# Designing an antibody against a Pseudomonas DUF1654 protein

The target is a DUF1654 domain-containing protein from Pseudomonas.

Target sequence: MEAHSLDRQSAKTYAALTRRIHAAVHSRLAQAEHQVIIRREPHESQSDWDRLIEEIRDAEVVTITPRPDGSAHLAWYVENEL

Starting antibody Fv (heavy and light chains, each numbered sequentially): VH: QVQLQQPGAELVKPGASVKMSCKASGYTFTKYAMTWVKQRPGQGLEWIGDITISDEYINYNEKFKSKATLTVDTSSSTAYMQLRSLTSEDSAVYYCARADIFGFLNEFKLDYWGQGTSVTVSS VL: DIVLTQSPVSLAVSLGQRATISCRASESVLFLSNYKLYWYQQKPGQAPKLLIYRASTLQSGIPARFSGSGSRTDFTLTIHPVEADDVATYYCQQNVDFLMTFGGGTKLEIK

All structures and effects on binding here are computed predictions, untested by experiment.

## Trial 1

Changing L to G at light position 32 ranks the design far lower than the start. Light L32 rests against target V25, V62 and W76, whereas the glycine variant cannot be placed reliably. Removing the side chain probably leaves this hydrophobic patch uncovered.

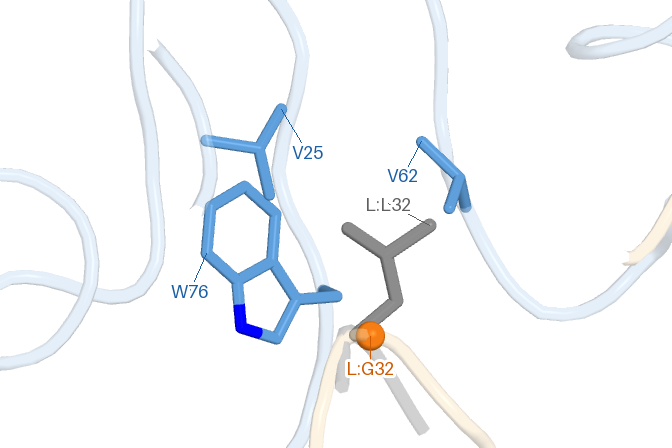
L to G at light position 32, overlaid on the earlier pose, with the old residue gray, the new one orange and target V25, V62 and W76 blue. Only one of the repeated predictions is pictured each time, with dashes for its possible hydrogen bonds; the text counts only contacts that most of the models share.

## Trial 2

The starting design takes F to I at heavy position 102, F to L at heavy 104, L to D at light 30 and M to S at light 100. It ranks higher and becomes the current lead.

Heavy F102 only grazes target R51, while isoleucine settles against target A15. Heavy L104 keeps phenylalanine's contacts with target T18, I21, H22, L52 and I56, and its backbone hydrogen bond to target E55, so an aromatic ring seems unnecessary here. Light 30 loosens its contact with target V78, and light 100 has no steady contact in either form. Elsewhere, new hydrogen bonds join light S71 to target E79, the light V96 backbone to target H22, and light D97 to target H26. No single change can take the credit.

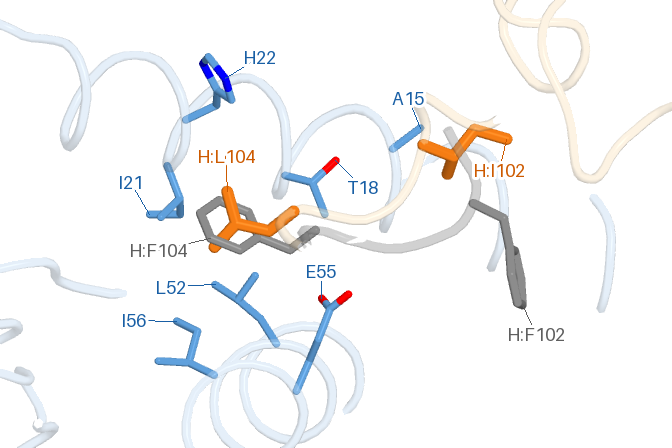
F to L at heavy 104 and F to I at heavy 102, with target A15, T18, I21, H22, L52, E55 and I56.

## Trial 3

With L to H at heavy position 104, the modelled interaction gets weaker. Histidine holds none of leucine's contacts, and light D97 loses its hydrogen bond to target H26. The more polar ring likely suits the greasy surface of target I21, L52 and I56 poorly.

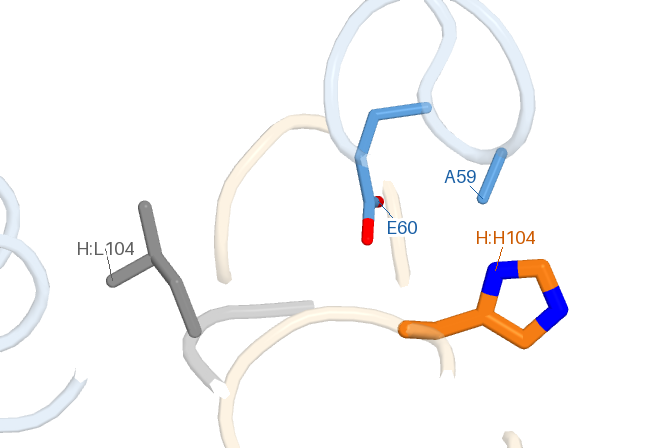
L to H at heavy 104, with the earlier binder overlaid on the new pose near target A59 and E60.

## Trial 4

This trial combines S to A at heavy position 54, L to R at heavy 105, F to M at light 31 and F to K at light 98. The design ranks lower.

Heavy A54 adds a backbone hydrogen bond to target R8, heavy 105 shifts from target E55 to A59, and light M31 still meets target H22 and V25. Light 98 loses contact with target R19, and light L32 with target V62. Putting positive lysine near an arginine may contribute, but its effect is not isolated.

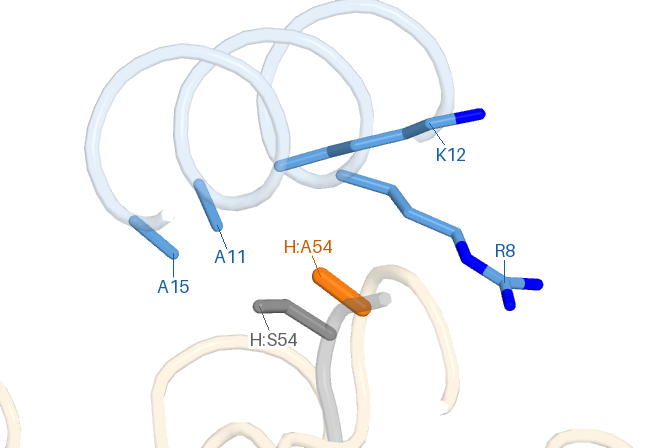
S to A at heavy 54, with target R8, A11, K12 and A15.

## Trial 5

The changes are D to Q at heavy position 55, I to V at heavy 102, L to R at light 32 and Y to L at light 35. The modelled interaction gets much weaker, and no dependable pose emerges.

Neutral glutamine cannot reproduce heavy D55's salt bridge to target R19, and light R32 brings charge to a position facing hydrophobic residues. Light Y35's hydrogen bond to target E79 and heavy I102's contact with target A15 are also at stake.

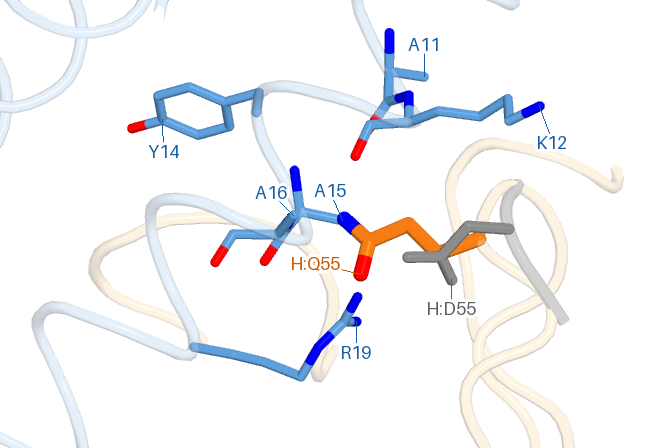
D to Q at heavy 55, overlaid on the earlier pose, with target residues including K12 and R19.

## Trial 6

Combining D to V at heavy position 55 with F to E at light 31, S to Q at light 33 and D to E at light 97 ranks far lower. The variant's placement is uncertain, so only the old contacts offer clues. Heavy V55 has no charge to pair with target R19, and light E31 replaces a ring lying against target H22 and V25. Hydrogen bonds from light S33 to target Y77 and light D97 to target H26 may suffer too.

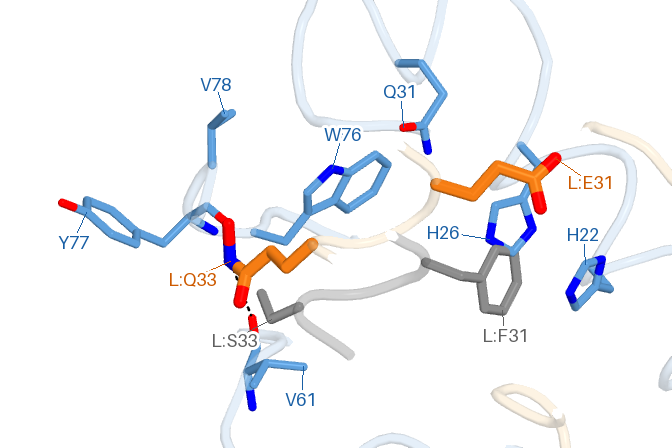
S to Q at light 33 and F to E at light 31, with target residues including H22, H26, V61 and Y77.

## Trial 7

Changing F to Y at light position 31 makes the modelled interaction weaker. Tyrosine preserves the packing against target H22 and V25 and adds a hydrogen bond to that histidine, while light S71 loses its bond to target E79. Partly burying the hydroxyl may cost more than the new bond returns.

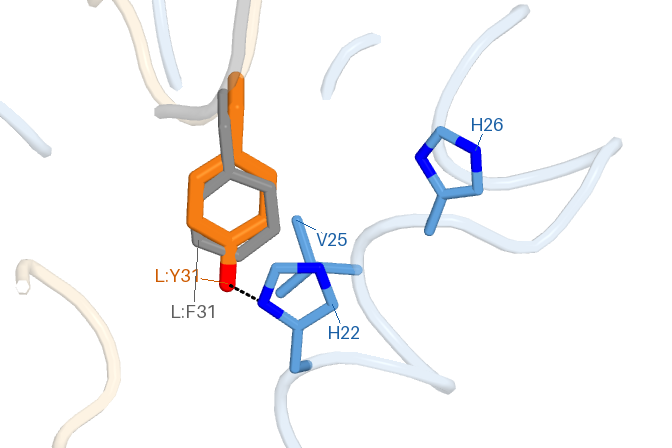
F to Y at light 31, with target H22, V25 and H26.

## Trial 8

Here Y to F at heavy position 57 joins I to G at heavy 102, S to T at light 33 and D to E at light 97. The result ranks lower.

Heavy F57 and light E97 preserve the contacts with target R19 and H26, respectively. Heavy G102 no longer reaches target A15, and light T33 still touches target V61 but drops the hydrogen bond to the target Y77 backbone. Light S71 also releases target E79. Any of these losses could contribute.

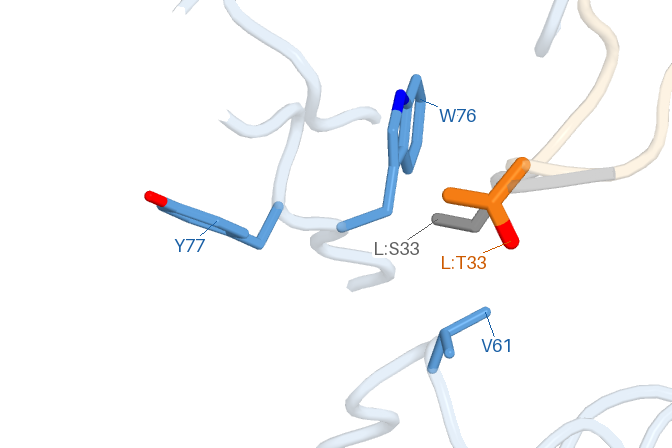
S to T at light 33, with target V61, W76 and Y77.

## Trial 9

With S to V at heavy position 54, the modelled interaction gets stronger, making this the current lead. Both residues sit against target A11 and K12, but valine plausibly fits better against the alanine methyl group and the lysine's hydrocarbon stem. Light S71's bond to target E79 disappears here too, suggesting that it is dispensable.

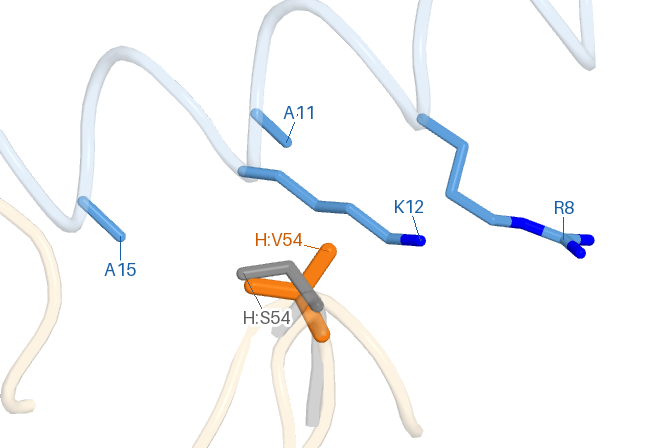
S to V at heavy 54, with target R8, A11, K12 and A15.

## Trial 10

A change of F to R at light position 31 ranks far lower. Arginine leaves target H22 and V25 for H26, which light V96 stops touching. A flexible, charged side chain appears to be a poor substitute for the flat, nonpolar ring.

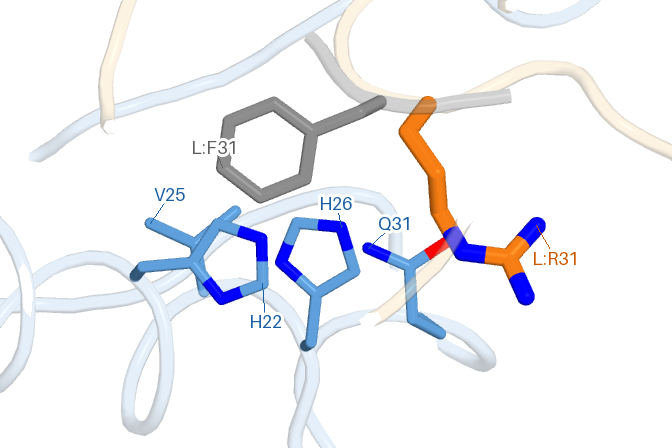
F to R at light 31, with target H22, V25, H26 and Q31.

## Trial 11

Changing D to S at heavy position 55 makes the modelled interaction much weaker. Serine touches target A11 and K12, but the salt bridge to target R19 is gone, and heavy V54 slips off target K12. Heavy N59 gains a hydrogen bond to target R19, yet this neutral partner apparently cannot replace the charge pair.

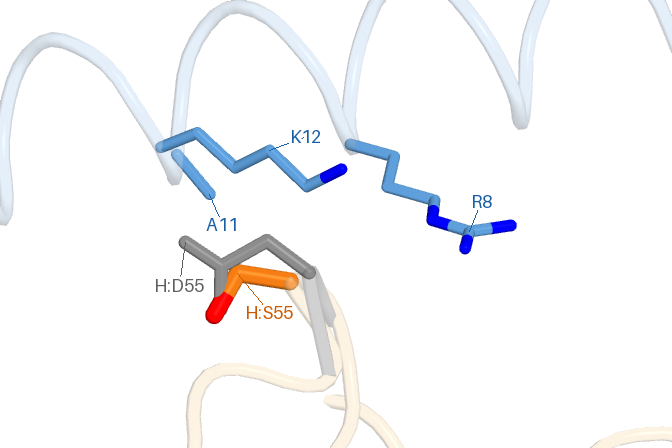
D to S at heavy 55, with the earlier binder overlaid on the new pose near target R8, A11 and K12.

## Trial 12

This trial makes V to S at heavy position 54, D to E at heavy 55, Y to D at heavy 57 and V to S at light 96. It ranks far lower and yields no trustworthy pose.

The set undoes trial 9 and replaces the side chains through which heavy 57 meets target R19 and light 96 meets target H26. Keeping a negative charge at heavy 55 does not rescue it, though glutamate's own effect is unknown.

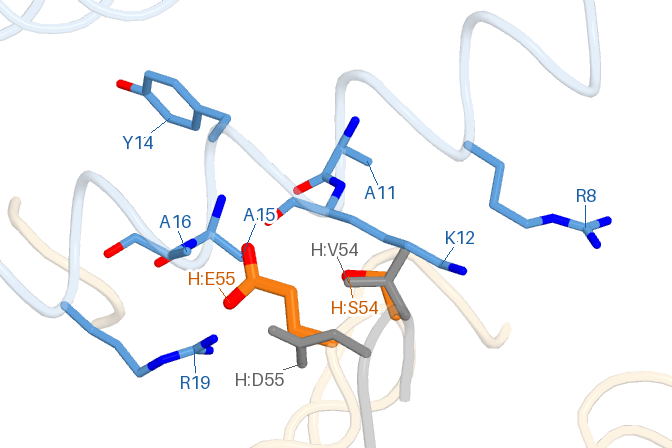
D to E at heavy 55 and V to S at heavy 54, overlaid on the earlier pose, with target residues including A11, K12 and R19.

## Trial 13

With Y to I at heavy position 57, L to K at heavy 105, D to M at light 30 and D to T at light 97, the modelled interaction gets much weaker.

Heavy I57 still meets target R19, heavy K105 keeps target E55 and adds A59, and light T97 stays on target H26. Light M30 sits more firmly against target V78 than aspartate does. These contacts do not explain the drop.

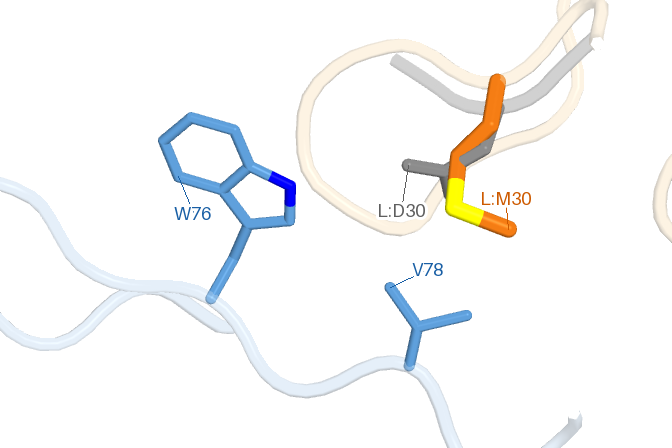
D to M at light 30, with target W76 and V78.

## Trial 14

The changes are V to L at heavy position 54, I to L at heavy 102, L to Y at heavy 104 and F to L at light 31. The design ranks far lower, with its position on the target unresolved.

Both phenylalanine and leucine fit at heavy 104, so tyrosine's hydroxyl may be unwelcome near target I21, L52 and I56. Light 31 also loses the ring that meets target H22 and V25. Neither can be separated from the reshaping at heavy 54 and 102.

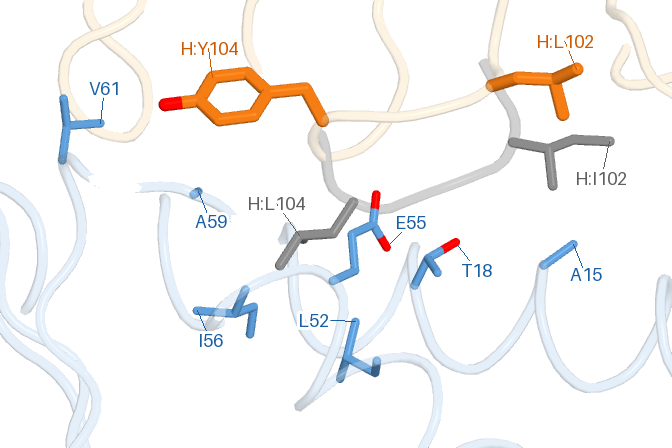
L to Y at heavy 104 and I to L at heavy 102, overlaid on the earlier pose, with target residues including A15, T18, L52 and I56.

## Trial 15

After F to Q at light position 31, the modelled interaction gets much weaker. Glutamine touches and hydrogen-bonds to target H22 but loses target V25. As with tyrosine, an added polar bond seems worth less here than phenylalanine's purely nonpolar packing.

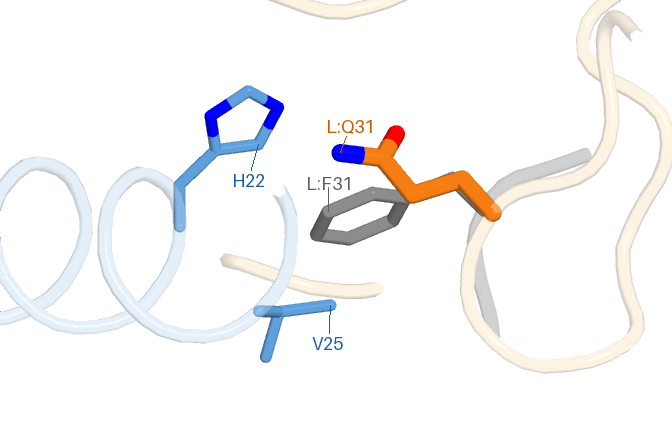
F to Q at light 31, with target H22 and V25.

## Trial 16

This trial combines A to H at heavy position 99, I to A at heavy 101, E to D at heavy 107 and N to H at light 95. It ranks higher and takes over as the current lead.

None of these positions steadily touches the target, before or after. Elsewhere, light S33 gains a hydrogen bond to the target V61 backbone. An indirect effect on loop shape is possible, but the contacts do not reveal which change matters.

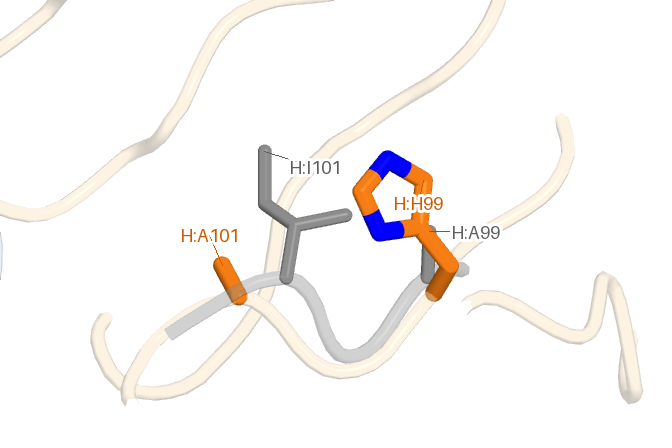
A to H at heavy 99 and I to A at heavy 101, with no target residue close enough to show.

## Trial 17

Changing F to T at light position 98 leaves the ranking about level, so the current lead stays. Phenylalanine lies against target R19, H22 and A23, while threonine makes no lasting contact. Light D97 picks up target H22, which may compensate, or the ring may simply contribute little.

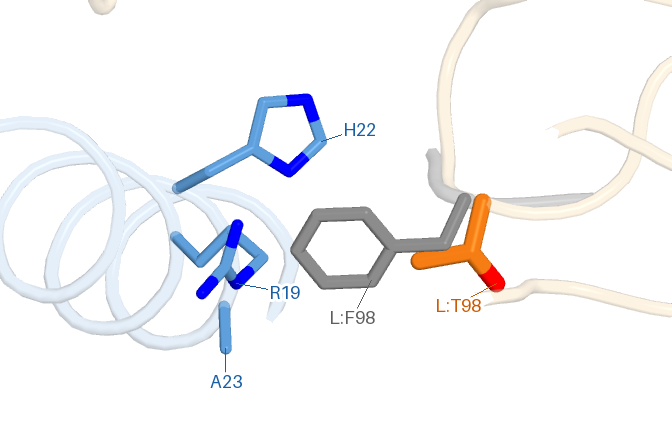
F to T at light 98, with target R19, H22 and A23.

## Trial 18

With E to G at heavy position 56, S to G at light 33, N to I at light 34 and F to T at light 98, the modelled interaction is essentially unchanged. The changes are not kept.

Light G33 gives up serine's hydrogen bonds to the target V61 and Y77 backbone, while light I34 turns a glancing contact with target V61 into real packing, possibly offsetting the loss. Light T98 again lets go of the target, and heavy 56 has no steady contact either way.

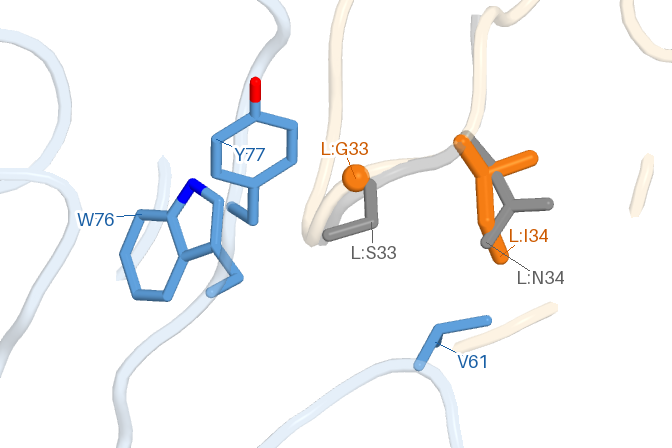
S to G at light 33 and N to I at light 34, with target V61, W76 and Y77.

## The resulting design

The best design comes from trial 16 and carries the changes from trials 2, 9 and 16. It ranks far higher than the start, and its interface is predicted with moderate confidence.

Final sequence: VH: QVQLQQPGAELVKPGASVKMSCKASGYTFTKYAMTWVKQRPGQGLEWIGDITIVDEYINYNEKFKSKATLTVDTSSSTAYMQLRSLTSEDSAVYYCARHDAIGLLNDFKLDYWGQGTSVTVSS VL: DIVLTQSPVSLAVSLGQRATISCRASESVDFLSNYKLYWYQQKPGQAPKLLIYRASTLQSGIPARFSGSGSRTDFTLTIHPVEADDVATYYCQQHVDFLSTFGGGTKLEIK

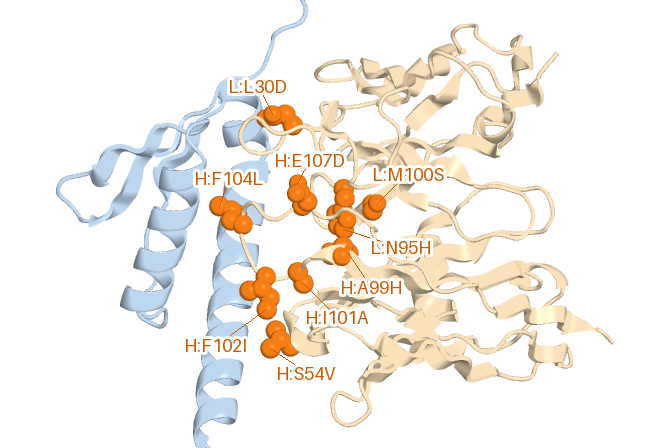
The whole final complex, with the target pale blue, the binder pale orange and side chains that differ from the start as orange spheres.

## What this target wants from a binder

The predictions favor a hydrophobic core: phenylalanine at light 31 against target H22 and V25, leucine at light 32 against target V25, V62 and W76, and a nonpolar residue such as leucine at heavy 104 against target I21, L52 and I56. They also favor aspartate at heavy 55, paired with target R19, and a compact valine at heavy 54 against target A11 and K12.

Heavy Y57 against target R19 and light V96 and D97 against target H26 supply further contacts, though none is tested alone. Light 98 tolerates threonine, and light 33 and 34 may allow joint changes.

The predictions argue against removing the side chain at light 32, neutralizing heavy 55, or placing polar or charged groups at light 31 and heavy 104, even when a new hydrogen bond is on offer.